Researcher: The target is a HEAT repeat domain-containing protein from Hyphomicrobiales: MTSPAFERFRFSFFADSNSARDGLDTTALAELAGEERARAEDMLIDYLPDTRAVIGVGELRVRRAEPLLVPLFEAERRAKGSGLTYLARALWRIRPDPRWRAALIDVLSSAEFYIQRMDAVIALRDVHDRGVVPALVAALDDPQSLVRYHAAYTLLVLHGVPVDALNPPEMLYRAMADDPARREGGKRDLLVAIAGRQLTP

The starting design is an 81-residue minibinder: MKKEKEEIKKTMEEVKELFKKLIFTDDKKEAQKLLNEVIELGKKYPKDKELDDLVNKIKVKFSDSKNRGERIEFFNKLFKQ

How does it sit?

Modeller: All structures and binding effects here come from computation, not measurement. Binder helix 3 lies across target M118, L146, Y149, H150, Y173 and M176, while helix 4 covers target L166. Binder L22, T25, K28, A31, F62 and R71 surround R21 on a target loop. This design is the reference until a candidate outranks it.

Researcher: What about K28L with R71Y? Binder K28 hydrogen-bonds to the target backbone at S17 and N18, and binder R71 forms a salt bridge with target D22.

Modeller: That candidate ranks far worse. Both replacements only graze target R21. The loop probably needs polar partners, though the two changes cannot be judged separately.

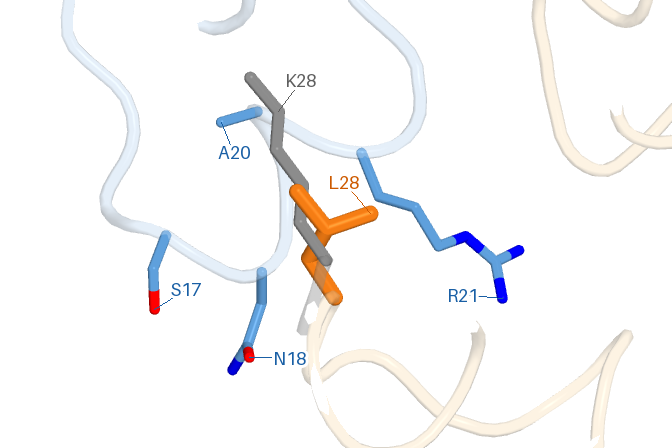
K28L is shown near target S17, N18 and R21, with the old side chain gray, the new orange and target residues blue. Dashes in these pictures mark polar contacts in a single prediction; some don't hold up in repeat predictions, and the text doesn't count them.

Researcher: And N56T, D64Q and E70M? The asparagine rests on target M176, the aspartate brushes target H150 and A165, and the glutamate grazes target L166.

Modeller: The modelled interface deteriorates sharply. Binder Q64 gains hydrogen bonds to target Y149 and A165, and binder T56 reaches target Y173, but the methionine finds no steady partner. Binder D53 loses its salt bridge to target R182, which may outweigh the gains.

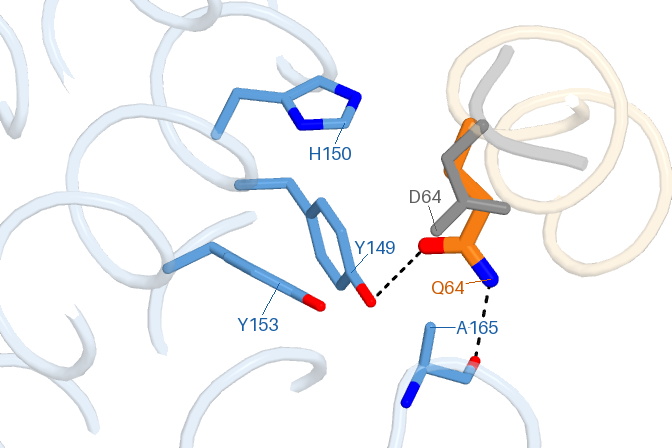
D64Q appears beside target Y149, H150 and A165.

Researcher: Suppose K28S joins K59I and K61V. These lysines hydrogen-bond to the target's S17 loop, S145 and A165 backbone, respectively.

Modeller: This is expected to reduce affinity greatly. Binder I59 lies against target L146 and M176, but those hydrogen bonds all disappear. Hydrophobic contact apparently cannot make up for them.

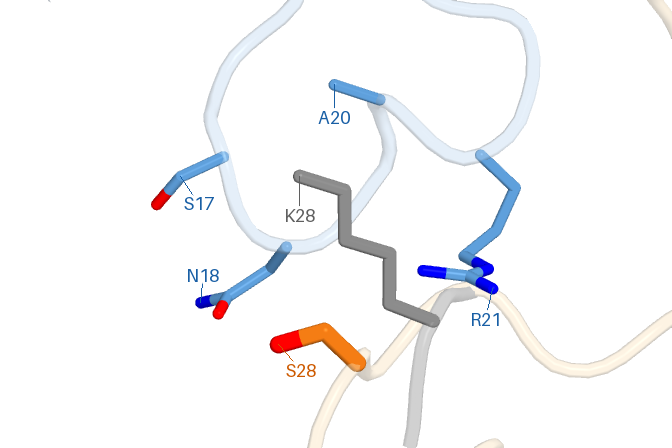
K28S is drawn with target S17, N18 and R21.

Researcher: How about E73I and K77N? The glutamate leans on target L166, and the lysine skims target L166 and N167.

Modeller: It ranks better, so both changes enter the reference. The new residues touch target L166 only lightly, while binder D64 settles against target H150. Removing charges beside a leucine may help, but the contacts offer little explanation.

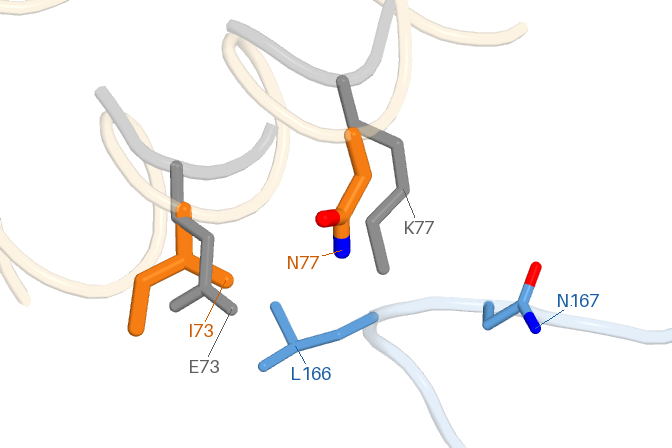
E73I and K77N appear near target L166 and N167.

Researcher: What of D26N with S63H? Binder D26 shares a backbone hydrogen bond with target R21. Binder S63 sits against target M118 and L146 and hydrogen-bonds to target H150.

Modeller: The pair ranks lower. Histidine keeps the serine's packing, but both hydrogen bonds vanish, and either loss could matter.

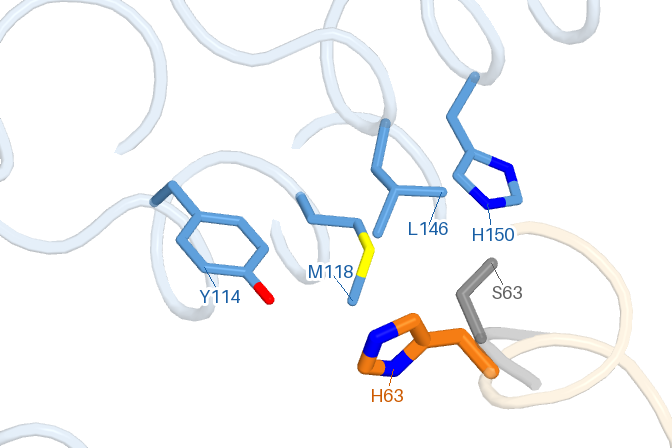
S63H is shown with target M118, L146 and H150.

Researcher: Take S63I at that same serine, with I72E and I73S. Binder I72 has no steady target contact, and binder I73 brushes target L166.

Modeller: It is inferior by the score. Binder I63 retains only target M118, neither other replacement engages, and binder F74 leaves target L166. Thinner contact around target H150 and L166 is a plausible cause.

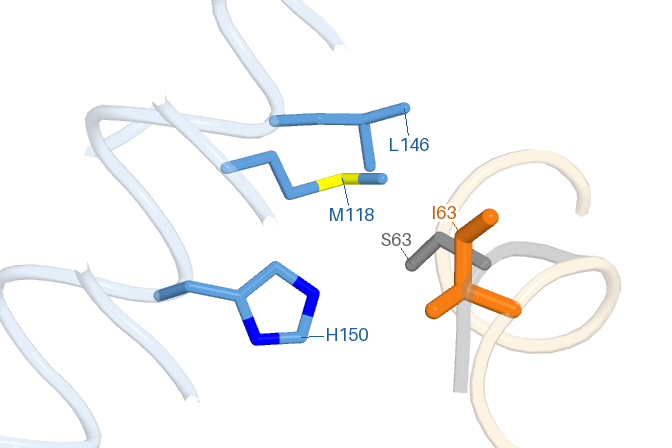
S63I appears among target M118, L146 and H150.

Researcher: And K49E, D52E and F62H? The lysine has no steady partner, the aspartate pairs with target R182, and the phenylalanine now just skims target R21.

Modeller: Together they are expected to enhance affinity, and all are carried forward. Binder E49 and E52 both form salt bridges with target R182. The latter also hydrogen-bonds to target D178's backbone, despite their like charges, and binder H62 hydrogen-bonds to target R21. Acidic and polar partners probably suit these arginines, though no single change can take the credit.

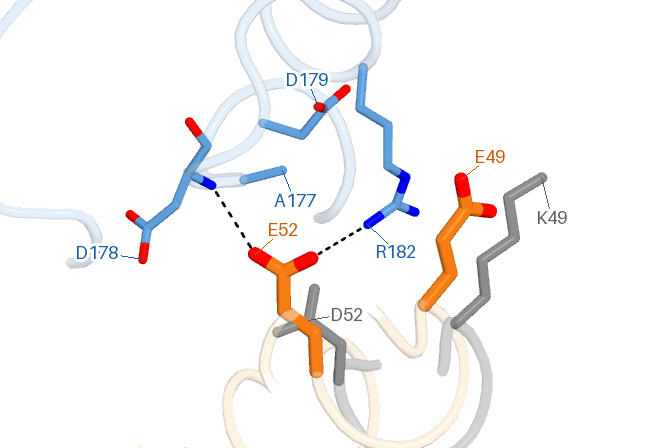
K49E and D52E are drawn with target D178 and R182.

Researcher: What happens with K28I and R71S? The lysine now lies along target S17, N18, A20 and R21, and the arginine still pairs with target D22.

Modeller: The candidate ranks much lower. Binder I28 touches target S17 and R21 without hydrogen-bonding, and binder S71 disengages. Packing alone seems insufficient for this loop.

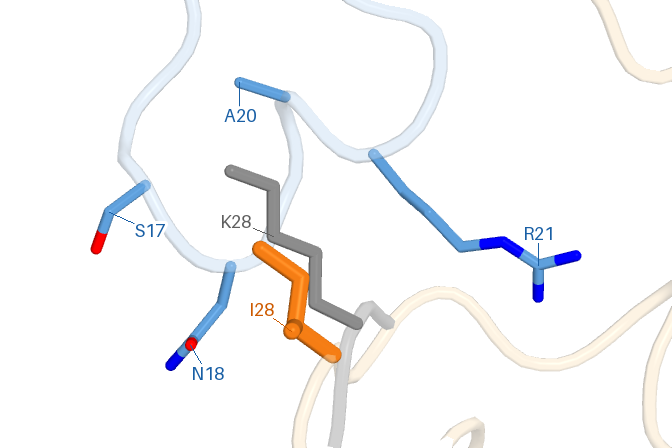
K28I is shown beside target S17, N18, A20 and R21.

Researcher: Consider D26W and N67Y. The aspartate has its backbone bond to target R21, and the asparagine grazes target D22.

Modeller: The modelled interface deteriorates. Tryptophan preserves that bond and adds contact with target A20, but binder K28 trades contacts at target S17 and N18 for S19. The bulky ring may disturb its neighbour.

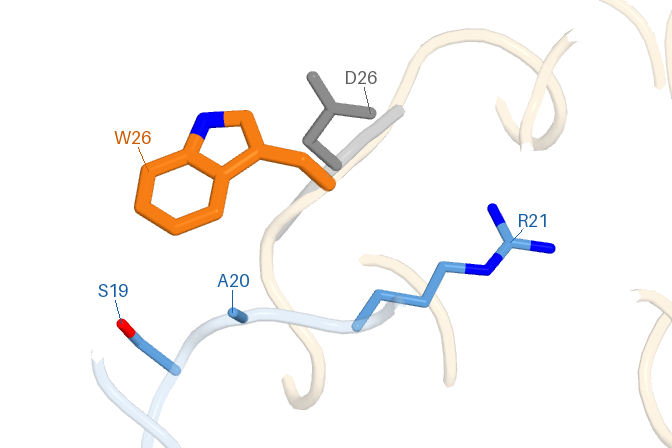
D26W appears with target S19, A20 and R21.

Researcher: How do E40K, K66R and F74W fare? The glutamate lacks steady contact, the lysine brushes target D22 and T27, and the phenylalanine rests on target L166.

Modeller: They rank worse. Tryptophan still meets target L166, and the other replacements add little. Binder K28 again slides toward target S19, which may matter, though the contacts do not explain why it moves.

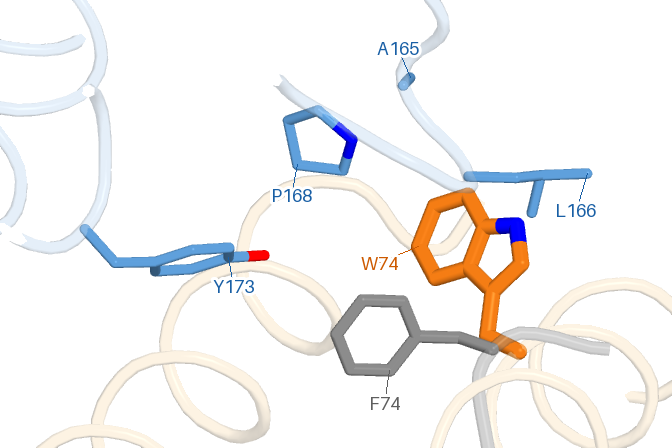
F74W is drawn near target L166, P168 and Y173.

Researcher: And K28Q with K66I? The first lysine holds the target's S17 loop, while the second skims target D22 and T27.

Modeller: That is far inferior by the score. Binder Q28 keeps only the backbone bond to target N18, and binder I66 makes glancing contacts. Polarity alone seems inadequate at binder position 28, where lysine's reach and charge may both count.

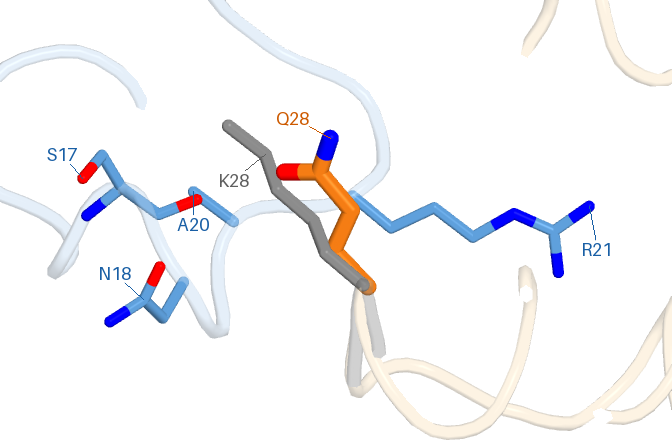
K28Q is shown with target S17, N18 and R21.

Researcher: What about H62F, S63I and I73S? The histidine hydrogen-bonds to target R21, the serine to target H150, and the isoleucine now rests on target L166.

Modeller: These are expected to reduce affinity. Binder F62 and I63 pack without those hydrogen bonds, and binder S73 and F74 lose target L166. A new bond from binder D64 to target H150 apparently cannot compensate.

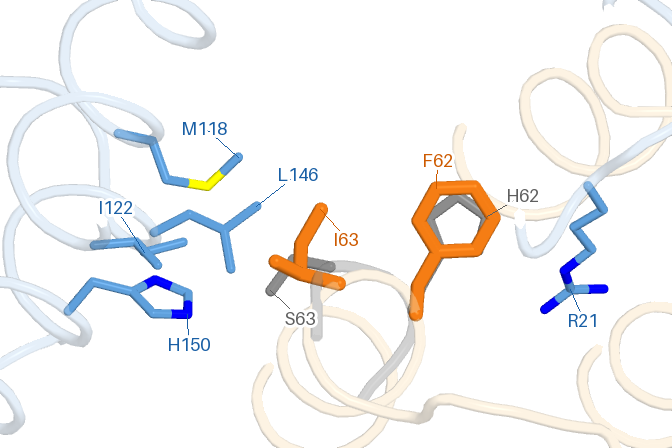
H62F and S63I appear with target R21, M118, L146 and H150.

Researcher: Suppose S63H comes with K66R. The serine contacts target M118, L146 and H150, and the lysine lightly touches target D22 and T27.

Modeller: The ranking is essentially unchanged, and the reference stays. Histidine keeps only target M118, but binder R66 hydrogen-bonds to target T27 and binder K57 pairs with target E170. Gains and losses may cancel.

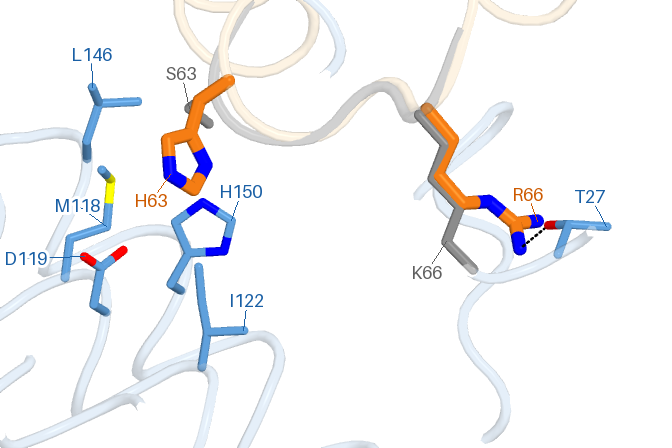
S63H and K66R are drawn with target T27, M118 and H150.

Researcher: And L22D, K57F and R71A? The leucine's backbone bonds to target R21, the lysine lies on target Y173, and the arginine contacts target R21 and D22.

Modeller: The modelled interface deteriorates badly, and the binder shifts position. Binder F57 meets target L166 and Y173, but the salt bridge to target D22 and the backbone bonds to target R21 go. Releasing that loop is the likely cost.

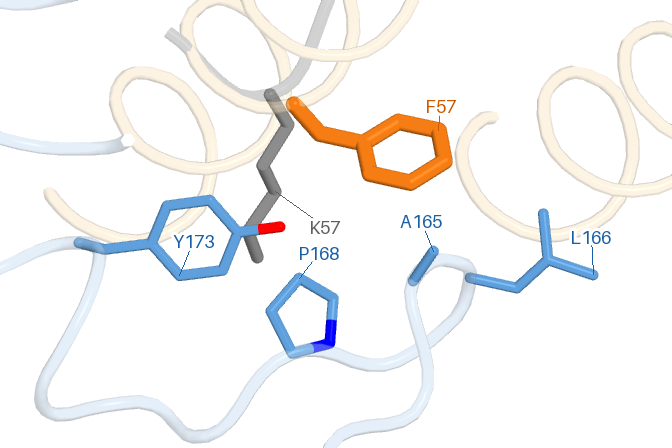
K57F is shown near target L166 and Y173.

Researcher: How about L22I, S63H and R68E? The leucine and serine bond to target R21 and H150, respectively, and the arginine brushes target D22.

Modeller: This candidate ranks lower. Isoleucine keeps the backbone bond, but histidine retains only target M118, and binder K28 loses target S17. Those losses may be responsible, perhaps along with placing an acid near target D22.

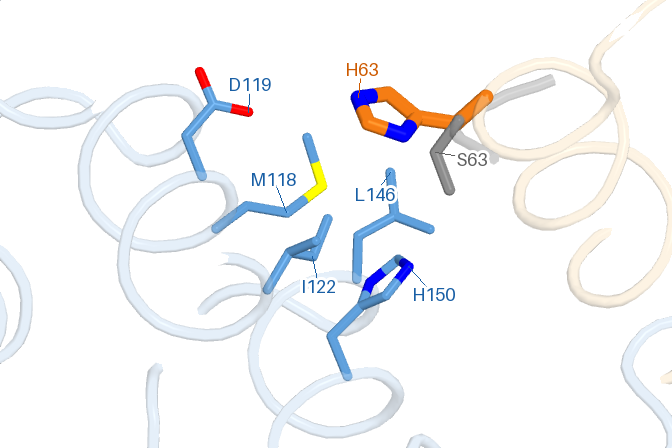
S63H appears beside target M118, L146 and H150.

Researcher: What of A31E, V60W and R68K? The alanine sits against target R21, the valine against target Y149 and M176, and the arginine grazes target D22.

Modeller: It ranks far worse. The binder cannot be placed reliably, so there are no new contacts to interpret. Larger side chains at binder positions 31 and 60 might simply not fit.

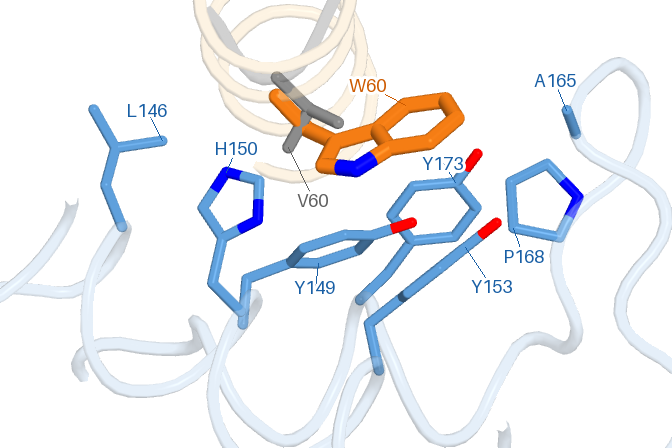
V60W is drawn with target Y149, H150 and Y173.

Researcher: Which design comes out best overall?

Modeller: The one carrying K49E, D52E, F62H, E73I and K77N. It ranks far higher than the start, with a confidently predicted interface: MKKEKEEIKKTMEEVKELFKKLIFTDDKKEAQKLLNEVIELGKKYPKDEELEDLVNKIKVKHSDSKNRGERIIFFNNLFKQ

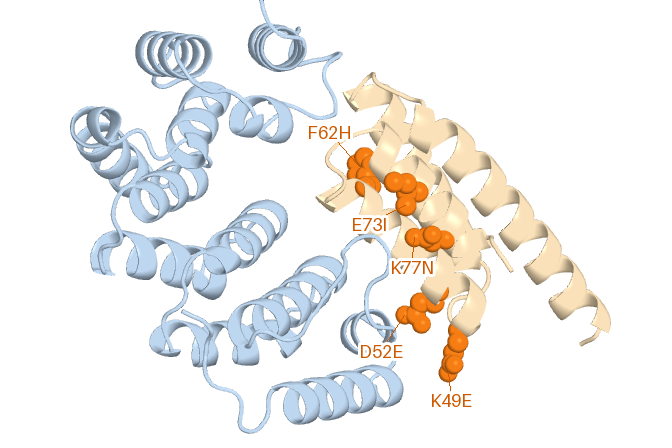
The final complex shows the target in pale blue and the binder in pale orange, with changed side chains as orange spheres.

Researcher: So what does this target want from a binder?

Modeller: The predictions favor a polar grip on the target loop from S17 to D22. On the binder, that means lysine at 28, arginine at 71, histidine at 62, a small residue at 31 and backbone hydrogen bonds from 22, 25 and 26.

Along helix 3, they favor acids at 49, 52 and 53 facing target R182, a compact hydrophobic residue at 60 against target Y149 and M176, and serine at 63 bonding to target H150. Binder lysines 59 and 61 add hydrogen bonds, while uncharged binder I73, F74 and N77 surround target L166.

They argue against replacing binder K28 or R71, since every such candidate ranks far lower, although other changes always come along. They also disfavor trading hydrogen bonds for hydrophobic packing, uncovering target L166 and, more tentatively, adding bulk at binder positions 26, 31, 60 or 74.